# Tuning a minibinder against carboxylesterase NlhH

The target is carboxylesterase NlhH from Nocardiopsaceae.

Target sequence: MTAQPDPALADYLSTQPDLRWDDTLDLAAERARETAESTAAPRLAEMADVRDTAIPGPDGAPDIPVRVYRPTTEPDLPVALYLHGGGFVVGGLDTHDNATRLLAEQARTVVVAADYRLAPEHTYPAAVEDAFAAYLWVLDNAAELGTDPRRVAVAGDSAGGFLATQVGFMAAERGVRAPFFQLLVYPSTGAGETESARTMADSSGMRPDDMNWYLRTFLGGYPAERLPAYFRPAHAPDLTCQPPTFVLTAELDPLRDDGAGYVRLLRQAGVAAQWRDSPGLVHSFLRFMHAVPAARAAAQPAFDAARAALHGEAA

Starting binder sequence: MSWEDFEREFPTEDARNQIRTYRRQIEEGDEPFDEEEFEQSARIFFKKHGLEESVDDFLEFVRSLLDS

Modelled complex:
């Protein structure tokens, strides 16, 4: 039985463009449109400080722009590295500003949002190496950030959730301390054919051809045989290296079963993991919490889980 | 025994955070509980930290919470 979408969400989505994601799309225009829409949106949380700066990129790559969100003047807060969604081809600091503001406020954490390199200009492995470089920077710069280096979380939505998992695998591979916690919101985990992928195939922006295009563009011809065994987290040979995890999914999302299935795999590997589904919502609902009250409400369990993990609080 | 007693058996805050995450899984209860899956997870975790002798007590504690 197919679930019905939230009515306010349906109204909101009726105002959005219905795009085909392929080589004919004016990608620069879509990036600009998403940025403009996001910057016109009301701020959903005020911060004690918000600062844009840049950090060194990996291996002589360009500096990575970051935005540092400080919710209060409280010293020694934990810190979350935030990795935005957008299929590796769109998104940035502005498009996910409300998601990062709310995470910072609700979880009482500093948030460092990274503006990692996007495809097609910079194909795999650029984004994963930028995400990992940002993670190292957060670990190494706790004094400048005013944060506790023992409580560094990684968080991300959609493609950013994929990147958050890659940080954990890369930390294990490279002998770096694992993240303290990971927060994955409707993540891509590479599960392959799932029931939600079949039954929710017409979700706006998440059609099979769209998702194939994102992946092809992200990889840019990178040879499949050179991908790490953990490139698809759902097929990784060893999940024991992953930190305690919270996964938030959307009911009407082709990736719902990706997220739910990944929680099961983590648990089978001895990693504590929680899952929460979001009735009536679709992929990318963190992008419209300002316009859809149900989206804002559905995000709250993810923020609560991050707060509980980062501050040692009971539920 | 309490959740806090089991937390204190682990030497690092990273490991204690996993106990707290198990607690939220049990106490927030939004998904069907799968006892076999939970037991498998806990046994692997406790063994990883050299505490496999404590896991039966932990699982008994969790079962007592679910039976109440």
């Amino acid at each position: 039985m197919t679930a019905q979408p939230d009515p306010a969400l349906a109204d909101y989505l009726s105002t959005q463009p219905d795009l085909r994601w392929d080589d004919t799309l004016d990608l620069a225009a879509e990036r600009a449109r998403e940025t403009a829409e996001s910057t016109a949106a009301p701020r959903l949380a005020e911060m004690a400080d918000v600062r844009d700066t840049a950090i060194p990129g990996p291996d002589g790559a360009p500096d990575i722009p970051v935005r540092v969100y400080r919710p209060t003047t409280e010293p020694d807060l934990p810190v979350a590295l935030y990795l935005h969604g957008g299929g590796f081809v769109v998104g940035g600091l502005d498009t996910h500003d409300n998601a990062t503001r709310l995470l910072a406020e609700q979880a009482r954490t500093v948030v460092v949002a990274a503006d990692y390199r996007l495809a097609p200009e910079h194909t795999y492995p650029a984004a994963v190496e930028d995400a990992f470089a940002a993670y190292l920077w957060v670990l190494d710069n706790a004094a400048e950030l005013g944060t506790d280096p023992r409580r560094v979380a990684v968080a991300g939505d959609s493609a950013g959730g994929f990147l958050a998992t890659q940080v954990g695998f890369m930390a294990a591979e490279r002998g770096v301390r694992a993240p303290f916690f990971q927060l994955l919101v409707y993540p891509s985990t590479g599960a392959g054919e799932t029931e939600s992928a079949r039954t929710m195939a017409d979700s706006s922006g998440m059609r099979p051809d769209d998702m194939n295009w994102y992946l092809r563009t992200f990889l840019g011809g990178y040879p499949a045989e050179r991908l790490p065994a953990y490139f698809r987290p759902a097929h990784a040979p060893d999940l024991t290296c992953q930190p305690p995890t919270f996964v938030l999914t959307a009911e009407l999302d082709p990736l719902r079963d990706d997220g739910a299935g990944y929680v099961r795999l983590l648990r089978q590997a001895g990693v504590a993991a929680q899952w929460r589904d979001s009735p009536g919502l679709v992929h990318s609902f963190l992008r419209f919490m300002h316009a859809v009250p149900a989206a804002r409400a559905a995000a709250q369990p993810a923020f609560d889980a991050a707060r509980a993990a980062l501050h040692g609080e009971a539920a | 025994m309490s959740w806090e007693d089991f937390e204190r058996e682990f030497p690092t805050e990273d490991a204690r955070n996993q106990i707290r995450t198990y607690r939220r899984q049990i106490e927030e209860g939004d998904e069907p509980f799968d006892e076999e899956e939970f037991e498998q997870s806990a046994r692997i975790f406790f063994k990883k930290h050299g505490l496999e002798e404590s896991v039966d007590d932990f699982l008994e504690f969790v079962r007592s919470l679910l039976d109440s």

Every structure and binding outcome here is a computational prediction, not a measurement.

## 1. What does I44M do in helix 3?

The binder's Ile44 rests against the target's Ala269 and Gly270.

Prediction: The modelled interaction gets much weaker, and the mutant has no reliable placement on the target. Compact, branched isoleucine may fit these small residues better than flexible methionine does. The starting design remains the incumbent, the best so far.

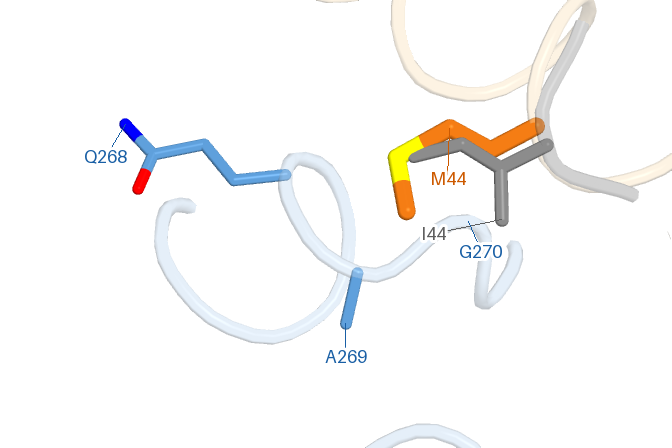
I44M near target Gln268, Ala269 and Gly270, with the old side chain gray, the new one orange and target residues blue. These views use one predicted model apiece and draw its polar contacts as dashes; the discussion ignores those that don't recur across predictions.

## 2. How do D30E and S41N fare together?

Asp30, in the binder loop between helices 2 and 3, forms a salt bridge with target Arg276. Ser41, in binder helix 3, touches target Arg267 and hydrogen-bonds to its backbone.

Prediction: This mutant scores far below the incumbent, and its position is uncertain. Both side chains grow, which could misalign their polar contacts, but neither can be blamed alone.

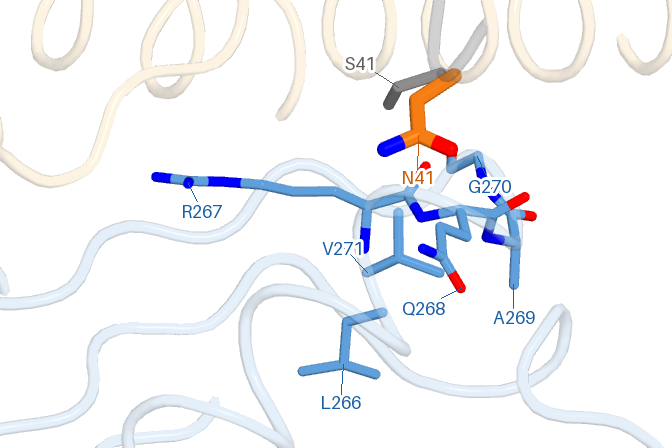
S41N laid onto the earlier design's pose, near target Arg267, Gln268 and Gly270.

## 3. What comes of E28F with Q40L?

Glu28, in binder helix 2, hydrogen-bonds to the target's Gln274, pairs with its Arg276 and touches its Ala315. Gln40, in binder helix 3, only grazes target Gln268.

Prediction: The pair makes a poorer predicted binder, with no dependable bound arrangement. Phenylalanine cannot supply glutamate's hydrogen bond or salt bridge, a plausible cost, though Q40L may contribute.

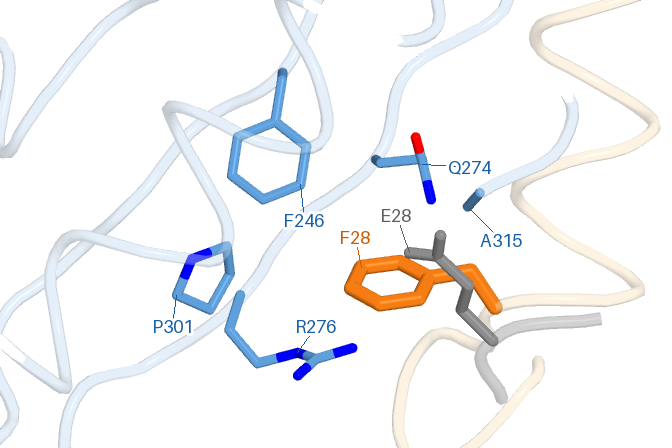
E28F with target residues including Gln274, Arg276 and Ala315.

## 4. What happens when E37Q removes a charge?

From helix 3, the binder's Glu37 forms salt bridges with target Arg264 and Arg267.

Prediction: The mutant is predicted to bind far more weakly and cannot be placed with confidence. Glutamine is nearly the same size as glutamate, which suggests that negative charge is what suits these arginines.

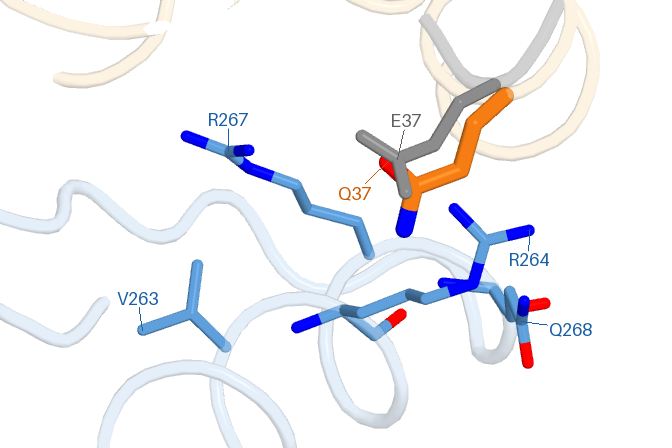
E37Q overlaid on the earlier design's pose, beside target Arg264 and Arg267.

## 5. How does the loop respond to P32L?

The binder's Pro32 makes no consistent contact with the target.

Prediction: The modelled interaction gets much stronger, and P32L is carried forward. Leu32 nestles against target Ala260, Val263, Arg264 and Trp275, while its backbone hydrogen-bonds to Arg264. Nearby, binder Asp30 switches its salt bridge from target Arg276 to Arg267 and meets Trp275. The gain probably comes from covering a largely hydrophobic patch, perhaps helped by freeing the backbone from proline's ring.

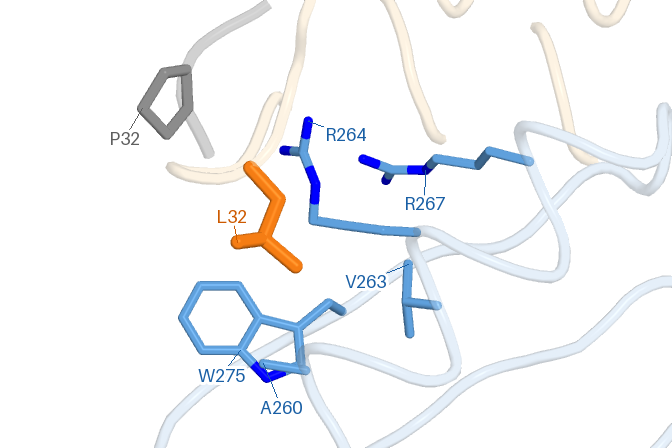
P32L with the old binder laid onto the new pose, among target Ala260, Val263, Arg264 and Trp275.

## 6. What does the shorter amide of Q18N change?

In binder helix 2, Gln18 hydrogen-bonds to the backbone of target Gly270 and lies against Val271 and Ala272.

Prediction: Q18N scores above the incumbent and joins P32L. Asn18 contacts target Pro244 and Ala272, bonding to the latter's backbone. The binder's Tyr22 and Gln25 also gain hydrogen bonds to the target backbone, at Gly270 and Ala273 respectively. The shorter side chain may let the helix align better with this stretch.

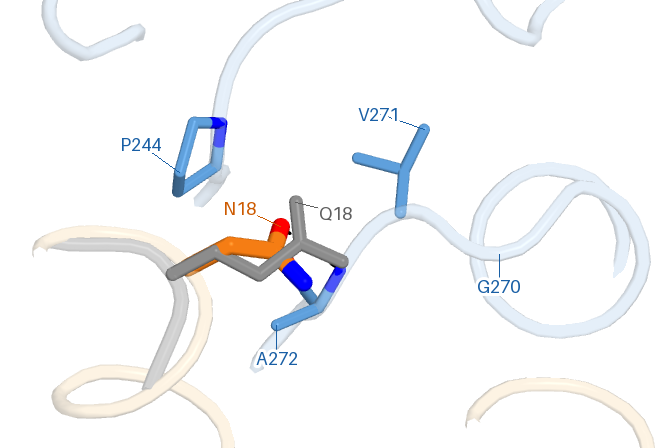
Q18N beside target Pro244, Gly270, Val271 and Ala272.

## 7. Where do D14E and E37Y lead?

Asp14, in binder helix 2, has a salt bridge to target Arg177. In this incumbent, binder Glu37 leans on target Arg267 and Gln268 and hydrogen-bonds to the latter.

Prediction: This is a far poorer predicted binder, without a trustworthy docking position. Putting bulky, neutral tyrosine beside the arginines may be the problem, consistent with E37Q, but the effect of D14E cannot be separated out.

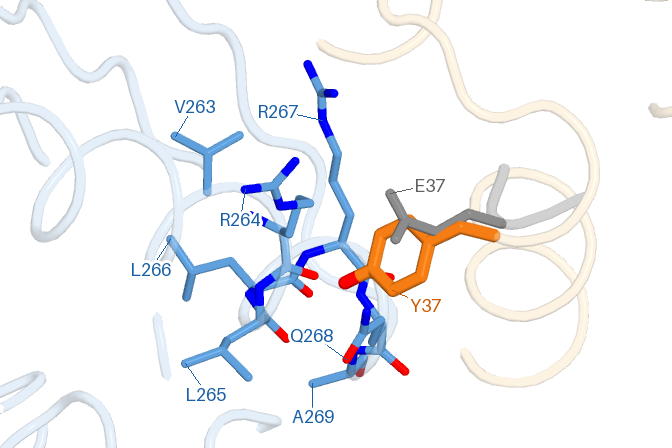
E37Y superimposed on the earlier design's pose, near target Arg264, Arg267 and Gln268.

## 8. What is the effect of D30H?

The binder loop's Asp30 now pairs with target Arg267 and sits against Trp275.

Prediction: Modelled binding weakens sharply, leaving the new contacts uncertain. Histidine is larger and mostly neutral, so it probably cannot replace aspartate as the arginine's partner.

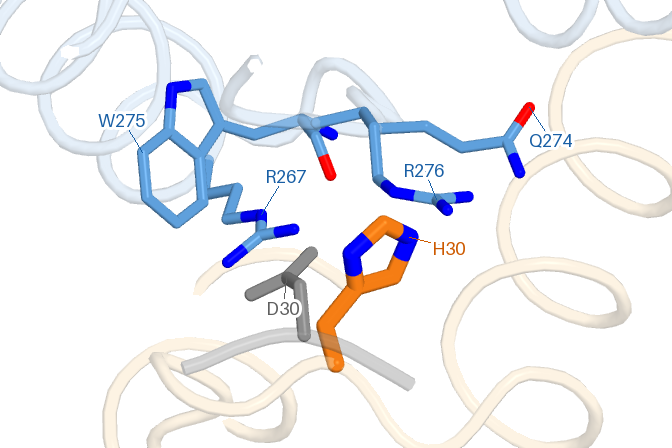
D30H placed on the earlier design's pose, with target Arg267, Trp275 and Arg276.

## 9. How does E28M combine with L32S?

Binder Glu28 hydrogen-bonds to target Gln274, while binder Leu32 covers target Ala260, Val263 and Trp275.

Prediction: The combination scores far below the incumbent. Met28 touches target Ala315 and offers no replacement hydrogen bond, and Ser32 reaches only target Trp275. Uncovering the hydrophobic patch is a likely cost, given P32L, though both mutations may matter.

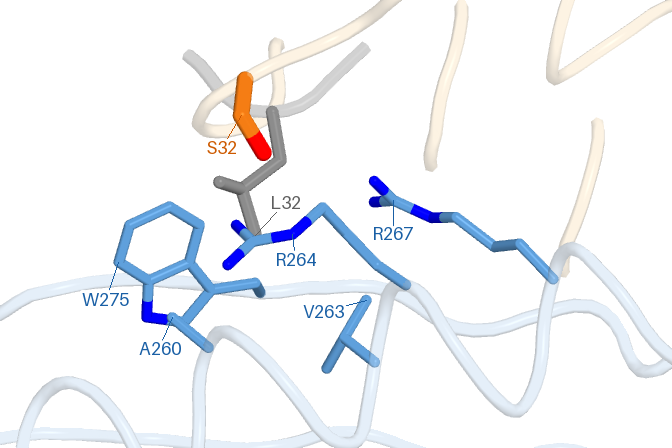
L32S facing target Ala260, Val263 and Trp275.

## 10. Does F33V make a difference?

Phe33, in the binder loop, makes only glancing contact with target Arg267.

Prediction: The mutant is expected to bind much more weakly. Val33 skims the same arginine, so direct contacts do not explain the drop. Elsewhere, binder Glu37 loses target Gln268 and binder Ile44 loses target Ala269, hinting that the aromatic ring helps position helix 3.

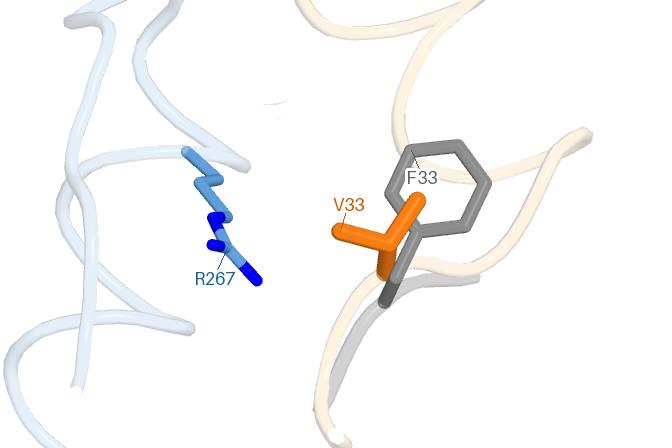
F33V next to target Arg267.

## 11. What follows when N17L and Q25M replace two amides?

Both sit in binder helix 2. Asn17 touches target Phe180 and Pro244, and Gln25 touches target Arg267. They hydrogen-bond to the target backbone at Phe180 and Ala273, respectively.

Prediction: The mutant is predicted to bind more tightly and becomes the incumbent, retaining P32L and Q18N. Leu17 contacts target Phe180, Phe181, Pro244 and Ala309, while Met25 lies along target Arg267, Ala272 and Ala273. Broader nonpolar packing appears to outweigh the lost hydrogen bonds, although each mutation's share is unknown.

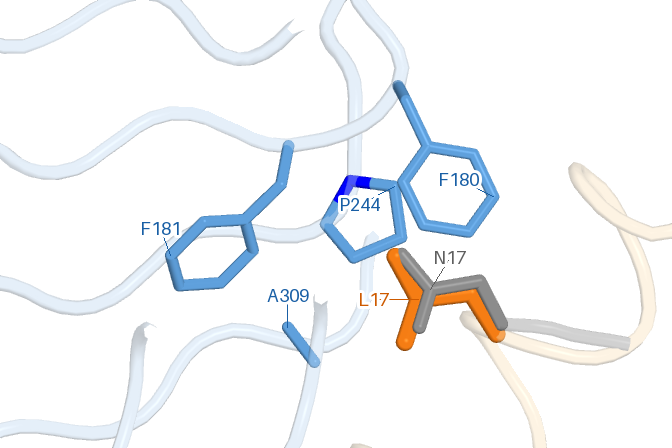
N17L among target Phe180, Phe181, Pro244 and Ala309.

## 12. How does F45L affect the interface?

Phe45, in binder helix 3, lies against target Gly270.

Prediction: The modelled interaction gets weaker, so Phe45 stays. Leu45 scarcely reaches the glycine, binder Tyr22 loses its hydrogen bond there, and binder Asn18 and Thr21 lose contact with target Pro244. Glycine leaves the backbone exposed, and a broad, flat ring may cover it better than leucine can.

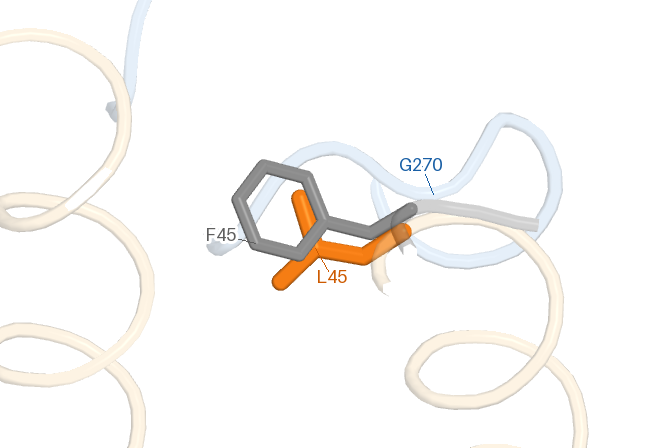
F45L beside target Gly270.

## 13. What do N18L and E28Y do as a pair?

Binder Asn18 touches target Pro244 and hydrogen-bonds to the Ala272 backbone. Binder Glu28 currently has a hydrogen bond to target Gln274 and a salt bridge to Arg276.

Prediction: A much poorer predicted binder results, with no convincing placement. Leucine's side chain cannot hydrogen-bond and tyrosine lacks the negative charge, so either mutation, or both, could be responsible.

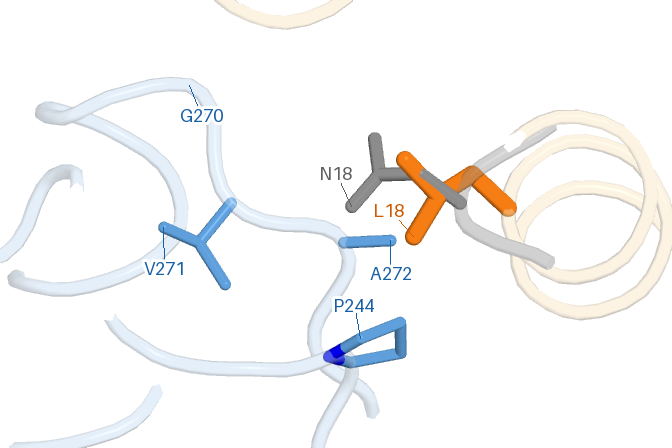
N18L near target Pro244, Gly270, Val271 and Ala272.

## 14. What if F45D introduces a charge?

This mutation replaces the binder ring that rests on target Gly270 with a short acid.

Prediction: The mutant scores far below the incumbent, and its binding geometry is unresolved. Aspartate probably covers too little surface, and its charge would be costly to shield from water against a glycine.

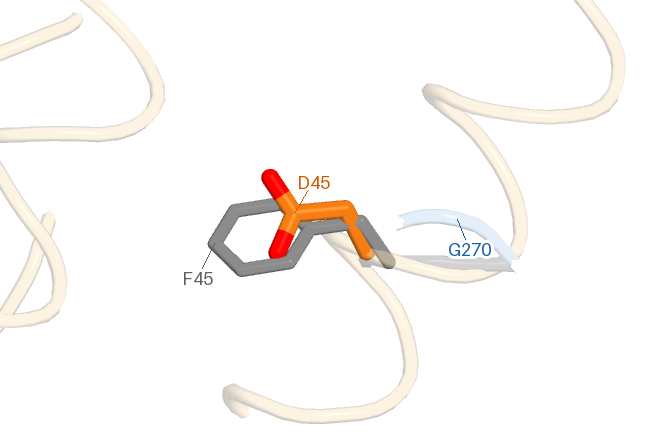
F45D with target Gly270.

## 15. How does F45M compare?

Here binder Phe45, still against target Gly270, gives way to a flexible nonpolar chain.

Prediction: Binding is predicted to be far weaker, and the incumbent stands. Met45 only brushes the glycine, while binder Asn18 loses its contacts with target Pro244 and Ala272, including the hydrogen bond. Together with F45L and F45D, this suggests that the ring's shape matters beyond its hydrophobicity.

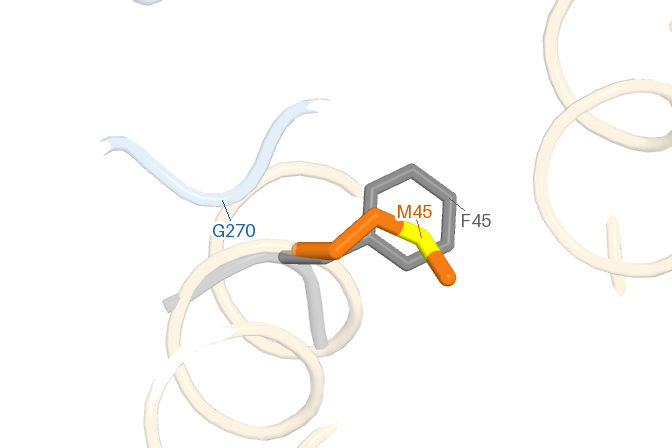
F45M alongside target Gly270.

## What does this target want from a binder?

The best design carries N17L, Q18N, Q25M and P32L. It is a far better predicted binder than the start, with a confidently modelled interface.

Final sequence: MSWEDFEREFPTEDARLNIRTYRRMIEEGDELFDEEEFEQSARIFFKKHGLEESVDDFLEFVRSLLDS

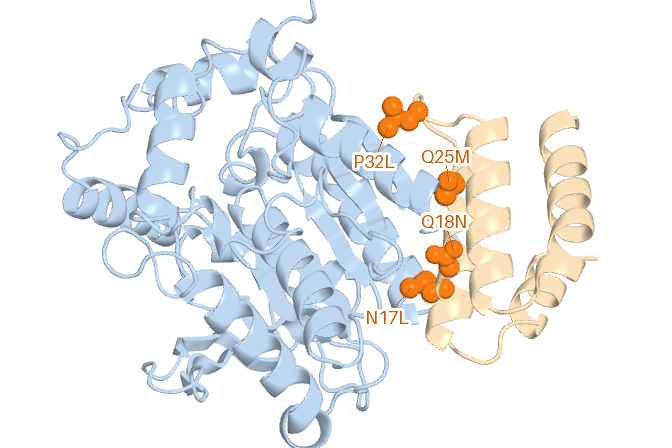
The final complex, with the target pale blue, the binder pale orange and the side chains from N17L, Q18N, Q25M and P32L as orange spheres.

The predictions favor nonpolar side chains over the target's hydrophobic patches. The clearest case is binder Leu32, against target Ala260, Val263 and Trp275. Binder Leu17, by target Phe180 and Phe181, and binder Met25, by target Ala272 and Ala273, are supported as a pair.

They also favor a short hydrogen-bonding amide at binder position 18, facing the backbone of target Ala272, and acids at binder positions 30 and 37, near target Arg267 and Arg264. The binder's Glu28 and Ser41 look worth keeping for their polar contacts, though they are changed only in double mutants.

Around target Gly270, the models prefer the binder's branched Ile44 and aromatic Phe45. They argue against swapping these for other nonpolar shapes such as methionine, neutralizing the acids beside the arginines, or shrinking binder Phe33, which seems to support the interface while hardly touching the target.